Interviewer: What surface of the target does the binder cover?

Designer: Mainly a helical face of a rat S100 calcium-binding protein, where methionines and an isoleucine lie among glutamates and glutamines. Every structure and binding outcome here comes from computation, not from experiment.

Interviewer: The target sequence is: MAQNLTSTEQEIMELLMILQEFSVKKIDKLDVQEVKRLFREELPNFLKAMDEATKNKILNDKGKEMPFDEIWDMIGRMALEYRKKNSNALKD

The starting binder, an antibody Fv, is: VH: QVQLVQSGAEVKKPGASVKVSCKVSGYSITGLDTHWVRQAPGKGLEWMGGFFPYYDVAIYAQKFQGRVTMTEDTSTDTAYMELSSLRSEDTAVYYCATRDISQKGGAKIDPWGRGTLVTVSS VL: QSALTQPPSASGSPGQSVTISCTGTSSDVRDLRYVSWYQQHPGKAPKLMIYEVSKRPSGVPDRFSGSKSGNTASLTVSGLQAEDEADYYCSSSTPSGSRAVFGTGTKVTVL

Modelled complex:
């Protein structure tokens, strides 16, 4: 199975491996502090582009564990917001 | 403490395949990421890919995508790298090298096998 | 994927220091947080000398030190000894170690 992954699928698995690297003990989830560290260390430009309301929501979820599917969704939204704010095509 | 024993030197013709083995002792292979790195004579180190047992996935450098397969046999604690459609420029020493999965912060690759010379000649 | 750029050679007299640079393209080595350095003597396998930019594995002398500034990582070998004559490779990896790239290599000569 592993040897049949496309290059795109490998990139997606690599992102999953990065998320898991930030978990101390959890399987397929991170707590809020781990998510903050992930975003600060690996996604600083996306984090900088996030609106303050979204950032504050993350900070207010102290003690919450976020499953990887929630984190995937958040990263996807962040990437689209970054594109909207910084794309030359959108500036026109 | 982790020891890596690689299979012996091989001589191959262009178009053939080679399968290099790397036996792990002193540790379970399921606790290690196994990387494969080659070095052509007089040249530098070239990362080929790795097998990551926690995820049951192999990740390959783009240059080797489609020609390389990395697998493991947990019953014998042995890693394998198979390279197909060999060419003369594939002549190199092939190293297996490991990373302890419990370690964080990138590829801390230690130890390395002694290498397997693969010679591709007509 | 481009190799990291290193000078092809460096040299020093016994007791001196040698510093080796490791520079990526702007897209390959942006954060340089996961840089390792390997020493390779002729006919031998590489040996890990530095990981995570500046950390030493057990058994590596403290005269080997690593640092980074911007898009350049550096290995410094102080108190140069004859046994330090070897090839040195930097490497950069993803945080999980799922990908790595090596530098072009630097031959260090002890004069």
């Amino acid at each position: 199975m592993a040897q049949n992954l496309t290059s795109t699928e490998q990139e997606i698995m690599e992102l999953l491996m990065i998320l898991q690297e930030f978990s101390v003990k959890k399987i397929d989830k991170l707590d809020v502090q781990e998510v903050k560290r992930l975003f600060r260390e690996e996604l600083p430009n996306f984090l900088k582009a996030m609106d303050e309301a979204t950032k504050n929501k993350i900070l207010n979820d102290k003690g919450k564990e976020m499953p990887f599917d929630e984190i995937w969704d958040m990263i996807g939204r962040m990437a689209l917001e970054y594109r909207k704010k910084n794309s030359n095509a959108l500036k026109d | 403490q982790v020891q890596l024993v690689q299979s012996g030197a091989e001589v191959k013709k262009p178009g053939a395949s080679v399968k290099v083995s790397c036996k792990v002792s002193g540790y379970s292979i399921t606790g290690l990421d196994t990387h494969w790195v080659r070095q052509a004579p007089g040249k530098g180190l070239e990362w080929m890919g790795g097998f990551f047992p926690y995820y049951d996935v192999a990740i390959y450098a783009q240059k080797f995508q489609g020609r390389v397969t990395m697998t493991e046999d947990t019953s014998t604690d042995t890693a394998y790298m198979e390279l197909s459609s060999l060419r003369s420029e594939d002549t190199a020493v092939y190293y297996c090298a490991t990373r302890d999965i419990s370690q964080k912060g990138g590829a801390k690759i230690d130890p390395w096998g002694r290498g397997t010379l693969v010679t591709v000649s007509s | 994927q481009s190799a990291l750029t290193q000078p092809p050679s460096a040299s020093g007299s016994p007791g001196q220091s040698v510093t080796i640079s490791c520079t990526g393209t702007s897209s390959d080595v942006r954060d340089l947080r996961y840089v390792s350095w390997y020493q390779q003597h002729p006919g031998k396998a590489p040996k890990l000398m530095i990981y995570e930019v500046s950390k030493r594995p057990s058994g590596v002398p403290d005269r080997f030190s690593g640092s980074k500034s911007g898009n350049t990582a550096s290995l410094t070998v102080s108190g140069l000894q004859a046994e330090d004559e070897a090839d040195y490779y930097c490497s950069s990896s993803t945080p999980s170690g799922s990908r790595a790239v090596f530098g072009t290599g630097t031959k260090v000569t002890v004069l």

Numbering is sequential along each chain, and the template is the best design so far. The first trial is heavy-chain Ile59Arg, in CDR-H2, where isoleucine rests against target Gln10 and Glu14. Does the variant gain or lose predicted affinity?

Designer: It is predicted to lose a great deal, so the template stays. No reliable pose emerges, leaving no contacts to explain the loss. Possibly a long, charged side chain fits poorly here, despite the nearby glutamate.

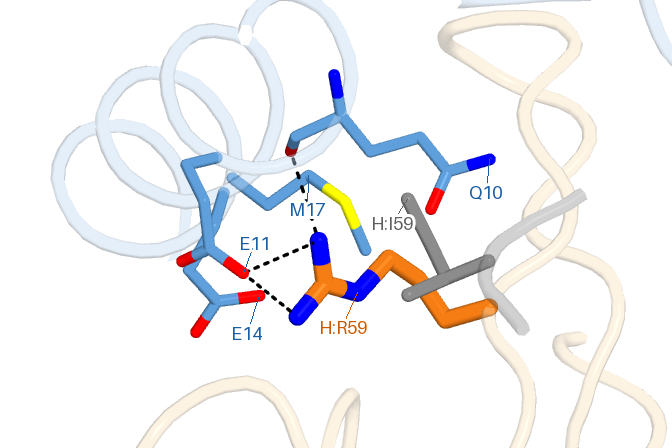
Heavy-chain Ile59Arg, with the old side chain in gray, the new one in orange, and target Gln10, Glu11, Glu14 and Met17 in blue. In every panel, a dashed line is a polar contact in that particular model; the text goes by what most predictions agree on, which may be fewer bonds.

Interviewer: Light-chain Thr94Arg replaces a CDR-L3 residue with no steady target contact. How does it fare against the template?

Designer: It fares better in the predictions and becomes the template. Arginine forms salt bridges with target Glu11 and Glu14, and light-chain Arg99 also reaches Glu11, though light-chain Ser98 loses some packing. The gain probably comes from bringing positive charge to an acidic patch.

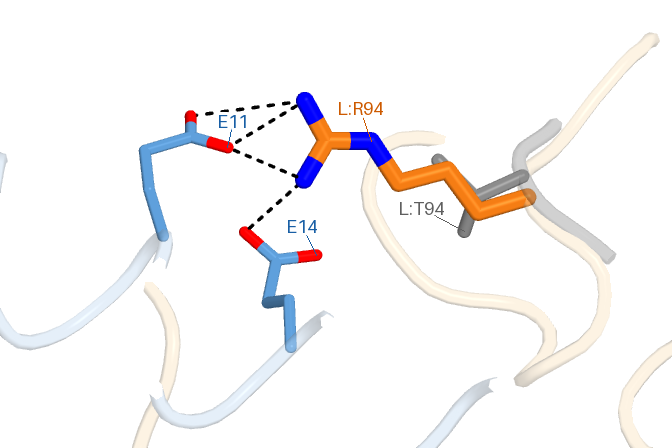
Light-chain Thr94Arg with target Glu11 and Glu14.

Interviewer: Take heavy-chain Tyr54Asn + light-chain Ser96Lys. The tyrosine grazes target Gln20 and Asp28, and the serine lies against target Met17. Does the pair favour or disfavour binding?

Designer: It disfavours modelled binding and is dropped. The asparagine finds no steady partner, while the lysine meets target Glu21. The pose shifts: light-chain Arg33 gains a salt bridge to target Glu41, but those from heavy-chain Arg99 to Glu21 and light-chain Arg94 to Glu11 break. Neither substitution can be blamed alone.

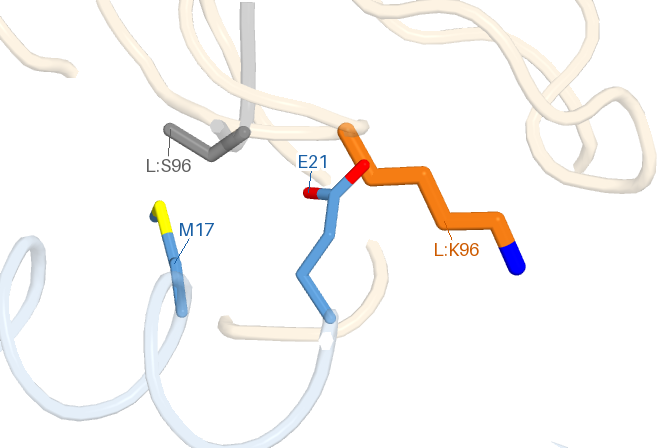
Light-chain Ser96Lys with target Met17 and Glu21.

Interviewer: Light-chain Asp31Lys reverses a CDR-L1 charge that sits near the likewise negative target Glu42. Is that positive, negative or null for affinity?

Designer: Null, most likely, by the predictions, and the template is unchanged. The lysine makes no lasting contact, while heavy-chain Asp56 gains a hydrogen bond to the backbone of target Ala2. The repulsion apparently costs little.

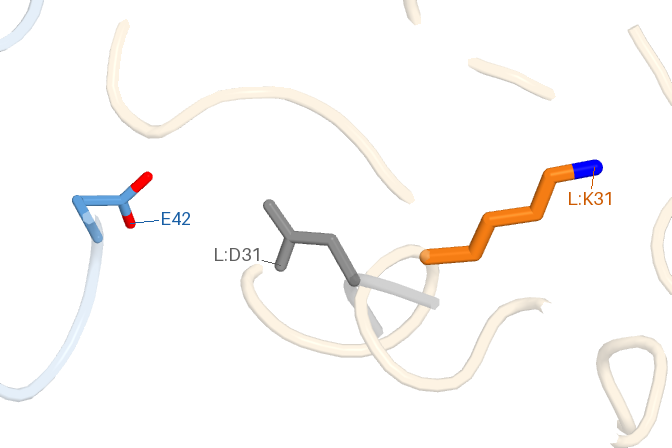
Light-chain Asp31Lys with target Glu42.

Interviewer: In light-chain Pro95Lys + Ser98Asn, the proline sits against target Ile18 and the serine hydrogen-bonds to target Glu14. Is affinity gained or lost?

Designer: A gain is predicted, and both substitutions enter the template. The lysine lies along target Glu21, and the asparagine keeps the bond to Glu14. In a shifted pose, light-chain Arg33 pairs with target Glu41, light-chain Arg94 meets Ile18, and heavy-chain Phe51 meets Gln3. The salt bridges from heavy-chain Arg99 to Glu21 and light-chain Arg94 to Glu11 go, as does a backbone hydrogen bond from heavy-chain Tyr60 to Gln10. Extra positive charge may suit this face, but the two substitutions cannot be separated.

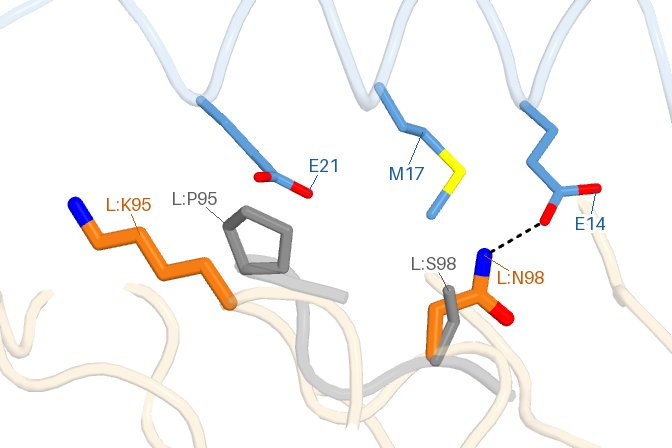
Light-chain Pro95Lys + Ser98Asn, with the old binder laid onto the new pose, beside target Glu14, Met17 and Glu21.

Interviewer: Heavy-chain Tyr54 now just brushes target Ile27. How does Tyr54Trp fare there?

Designer: About equally, as computed, so tyrosine stays. Tryptophan makes fuller contact with that loop residue, while heavy-chain Phe51 leaves target Gln3. A larger ring seems to bring no net benefit here.

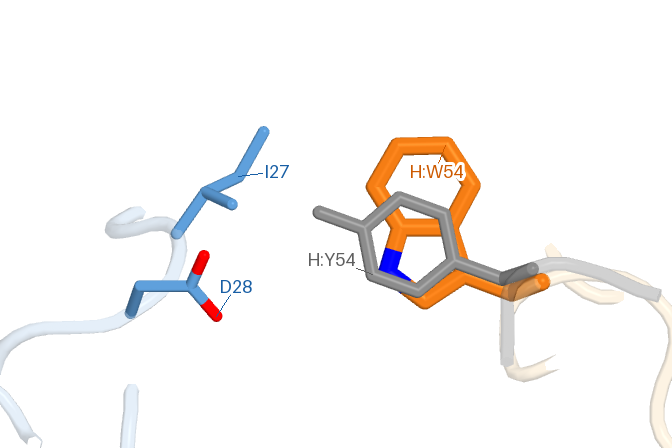
Heavy-chain Tyr54Trp with target Ile27 and Asp28.

Interviewer: Consider light-chain Ser96Tyr + Asn98Asp. The serine skims target Met17, and the asparagine hydrogen-bonds to target Glu14. Is binding favoured or disfavoured?

Designer: Strongly disfavoured in the predictions, so neither is kept. Tyrosine settles against Met17, but aspartate puts a negative charge beside Glu14 in place of the hydrogen bond. Light-chain Asp31 also ends up near target Glu41. Repulsion is a plausible cause, though the bulky tyrosine may contribute.

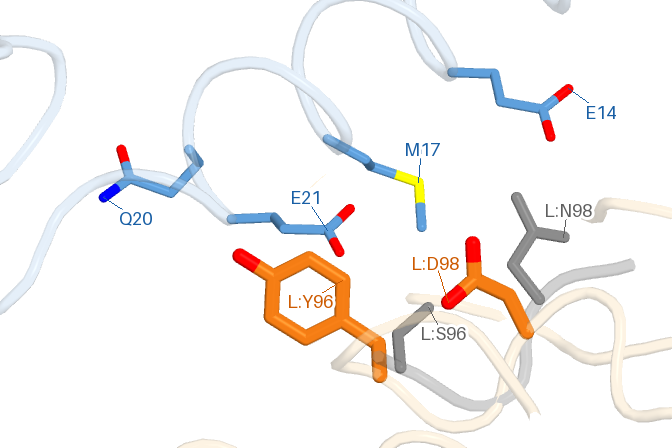
Light-chain Ser96Tyr + Asn98Asp with target Glu14, Met17, Gln20 and Glu21.

Interviewer: Heavy-chain Val57, in CDR-H2, nestles among target Leu5, Gln10 and Met13. How do you rate Val57Asn for affinity?

Designer: Strongly negative, as modelled, and valine stays. Asparagine leaves those partners and only grazes target Gln3. The pose shifts, giving heavy-chain Tyr54 new contacts but costing heavy-chain Gln65 its hydrogen bond to target Gln10. A polar amide probably suits this largely hydrophobic patch poorly.

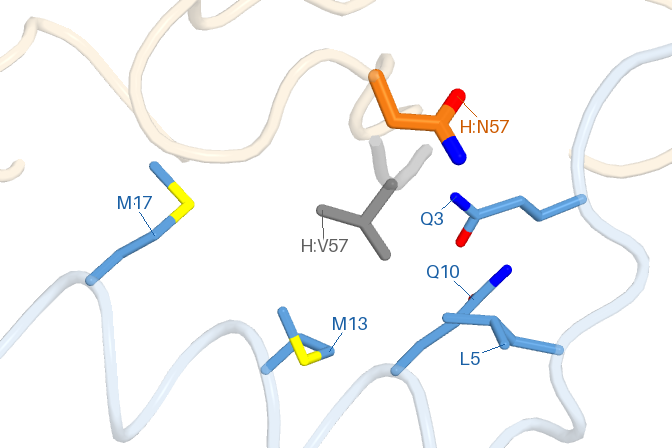
Heavy-chain Val57Asn with target Gln3, Leu5, Gln10 and Met13.

Interviewer: Heavy-chain Val57Gln puts a longer amide in place of the same valine. Does it gain or lose affinity?

Designer: It is expected to lose heavily and is set aside. Glutamine still reaches target Leu5, but not Gln10 or Met13. Extra length seems no substitute for valine's compact, nonpolar shape.

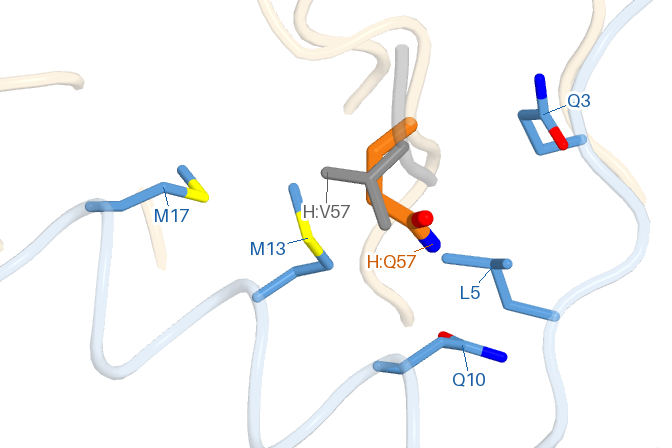
Heavy-chain Val57Gln with target Leu5, Gln10 and Met13.

Interviewer: Heavy-chain Ile59Tyr replaces the isoleucine lying against target Gln10 and Glu14. How does that fare?

Designer: Far worse in the predictions, so isoleucine stays. Tyrosine keeps both partners, hydrogen-bonds to their backbone and reaches target Met17, so the contacts don't explain the loss. Given the arginine result, I suspect the position has little room for a larger side chain.

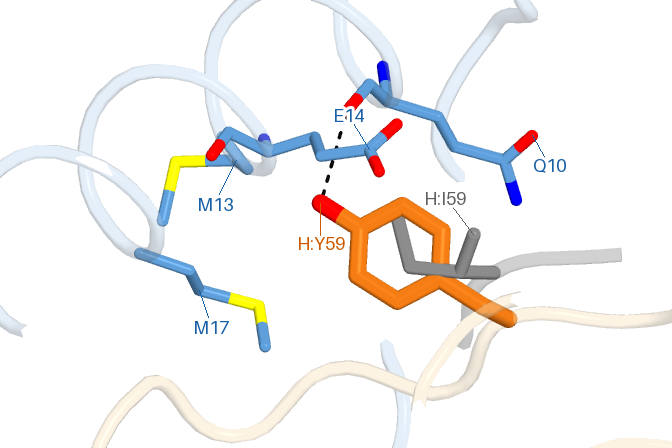
Heavy-chain Ile59Tyr with target Gln10, Met13, Glu14 and Met17.

Interviewer: Heavy-chain Val57His places a ring where valine meets target Leu5, Gln10 and Met13. Does it favour or disfavour binding?

Designer: It sharply disfavours predicted binding and is dropped. Histidine holds Leu5 and Met13 but loses Gln10, although heavy-chain Tyr60 regains its backbone hydrogen bond there. Like both amides, histidine is larger and more polar than valine, and either property could be responsible.

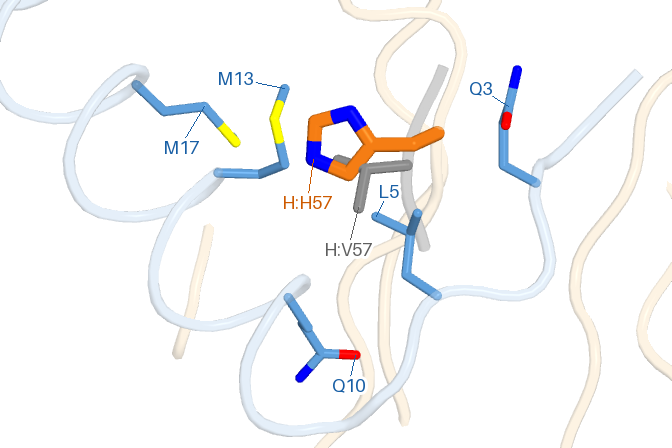
Heavy-chain Val57His with target Leu5, Gln10 and Met13.

Interviewer: Heavy-chain Asp56, in CDR-H2, hydrogen-bonds to target Gln3. Is Asp56Asn positive, negative or null for affinity?

Designer: Most likely null, as computed, and the template stands. Asparagine rests against Gln3 without the hydrogen bond, which suggests that neither the bond nor the negative charge matters much.

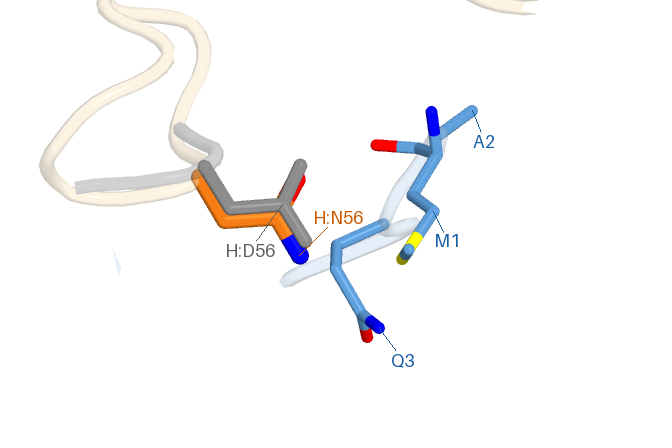
Heavy-chain Asp56Asn with target Met1, Ala2 and Gln3.

Interviewer: Heavy-chain Tyr55Arg replaces a CDR-H2 ring that lies on target Met17. Is affinity gained or lost?

Designer: A large loss is predicted, so tyrosine stays. Arginine touches target Met13 and forms a salt bridge with Asp28, but gives up Met17. The pose shifts, bringing heavy-chain Asp33 near target Glu21, and parting light-chain Arg33 from Glu41 and light-chain Arg94 from Ile18. The new salt bridge apparently cannot repay the lost aromatic packing on methionine and the wider disruption.

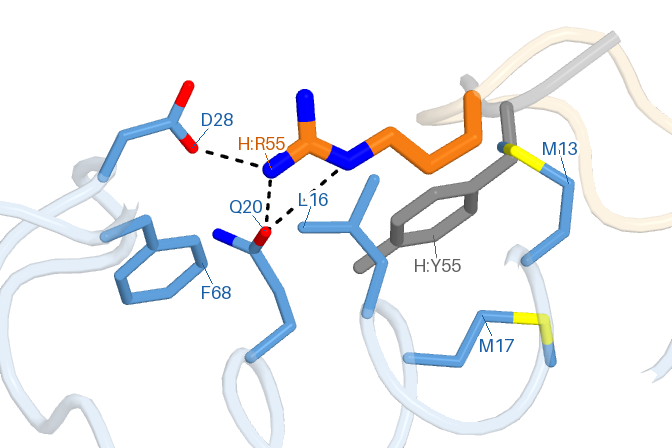
Heavy-chain Tyr55Arg with target Met13, Leu16, Met17 and Asp28.

Interviewer: Heavy-chain Asp56Gly removes the side chain that bonds to target Gln3. How does it compare with the template?

Designer: It fares about equally in the predictions and is not adopted. Glycine makes only glancing contact with target Ala2, so the aspartate again looks dispensable.

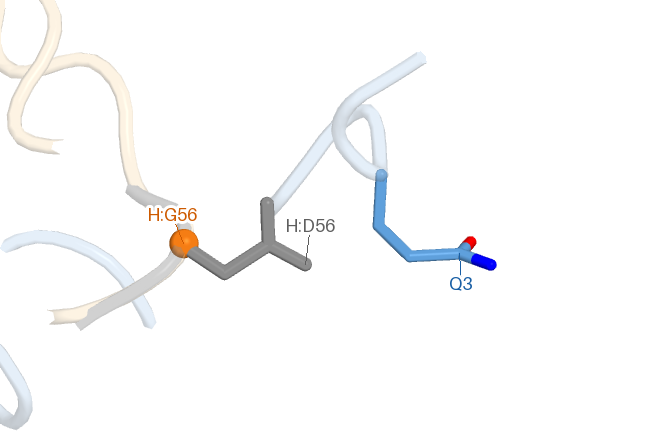
Heavy-chain Asp56Gly with target Gln3.

Interviewer: In light-chain Lys95Asn + Arg99Lys, the original lysine lies along target Glu21, and the arginine both presses against target Glu14 and forms a salt bridge with it. Is binding favoured or disfavoured?

Designer: Disfavoured, as modelled, and the template stays. The asparagine still meets Glu21, and the new lysine keeps the salt bridge but not the packing. Hydrogen bonds from light-chain Asn98 to Glu14 and heavy-chain Gln65 to Gln10 also vanish. Less positive charge, a looser hold on Glu14, or both could explain it.

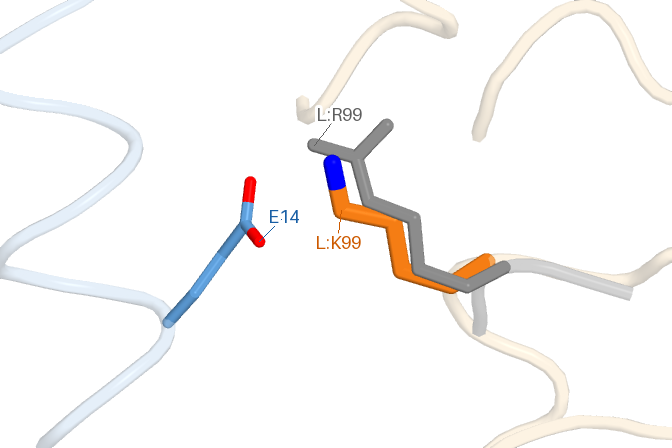
Light-chain Arg99Lys with target Glu14.

Interviewer: Heavy-chain Asp56Pro puts proline in place of the aspartate bonded to target Gln3. How do you rate it for affinity?

Designer: Positive, most likely, by the predictions, and it joins the template. Proline only brushes target Leu5. Light-chain Asn98 gains contact with target Met17, while light-chain Arg99 loses its packing against Glu14. These contacts don't readily explain the gain. Since asparagine and glycine remove the charge without benefit, proline may help by stiffening the loop.

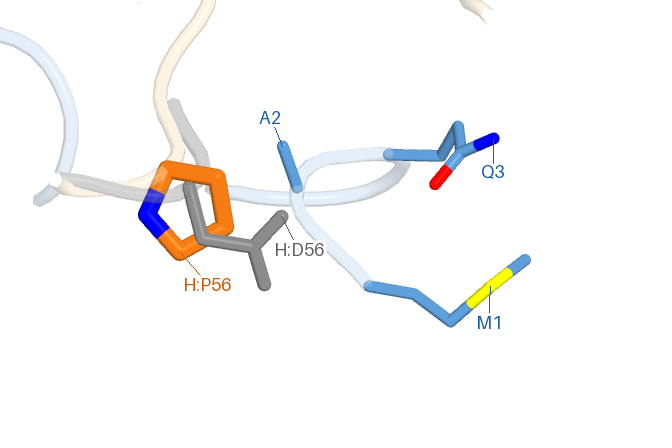
Heavy-chain Asp56Pro with target Met1, Ala2 and Gln3.

Interviewer: Which design is best overall?

Designer: The one carrying heavy-chain Asp56Pro and light-chain Thr94Arg + Pro95Lys + Ser98Asn. It is predicted to bind far better than the start, with a confidently modelled interface. Its sequence is: VH: QVQLVQSGAEVKKPGASVKVSCKVSGYSITGLDTHWVRQAPGKGLEWMGGFFPYYPVAIYAQKFQGRVTMTEDTSTDTAYMELSSLRSEDTAVYYCATRDISQKGGAKIDPWGRGTLVTVSS VL: QSALTQPPSASGSPGQSVTISCTGTSSDVRDLRYVSWYQQHPGKAPKLMIYEVSKRPSGVPDRFSGSKSGNTASLTVSGLQAEDEADYYCSSSRKSGNRAVFGTGTKVTVL

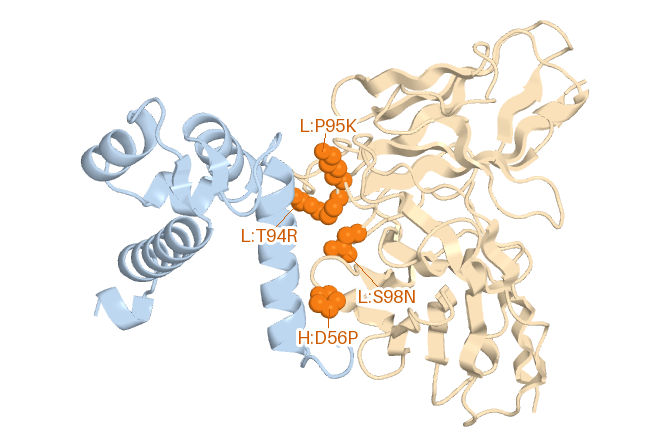
The final complex, with the target in pale blue, the binder in pale orange, and side chains that differ from the start as orange spheres.

Interviewer: What does this target want from a binder?

Designer: The predictions favour close nonpolar packing alongside positive charge. Heavy-chain Phe52 and Tyr55 cover target Met17, with the tyrosine also reaching Met13 and Leu16. Compact, branched heavy-chain Val57 and Ile59 fit against target Leu5, Gln10, Met13 and Glu14, and heavy-chain Gln65 hydrogen-bonds to Gln10. Proline does best of the residues tried at heavy-chain position 56.

The light chain answers the target's glutamates. In the final pose, its Arg33 pairs with Glu41 and Glu42, its Arg94 now pairs with Glu21 and Glu42, its Lys95 lies along Glu21, and its Asn98 and Arg99 hold Glu14.

The predictions argue against larger, more polar residues at heavy-chain positions 57 and 59, and against trading the heavy-chain Tyr55 ring for arginine. More tentatively, since those substitutions come in pairs, they disfavour an acid at light-chain position 98 and replacing light-chain Lys95 and Arg99. Positive charge appears to help where it reaches a glutamate without displacing the heavy chain's packing.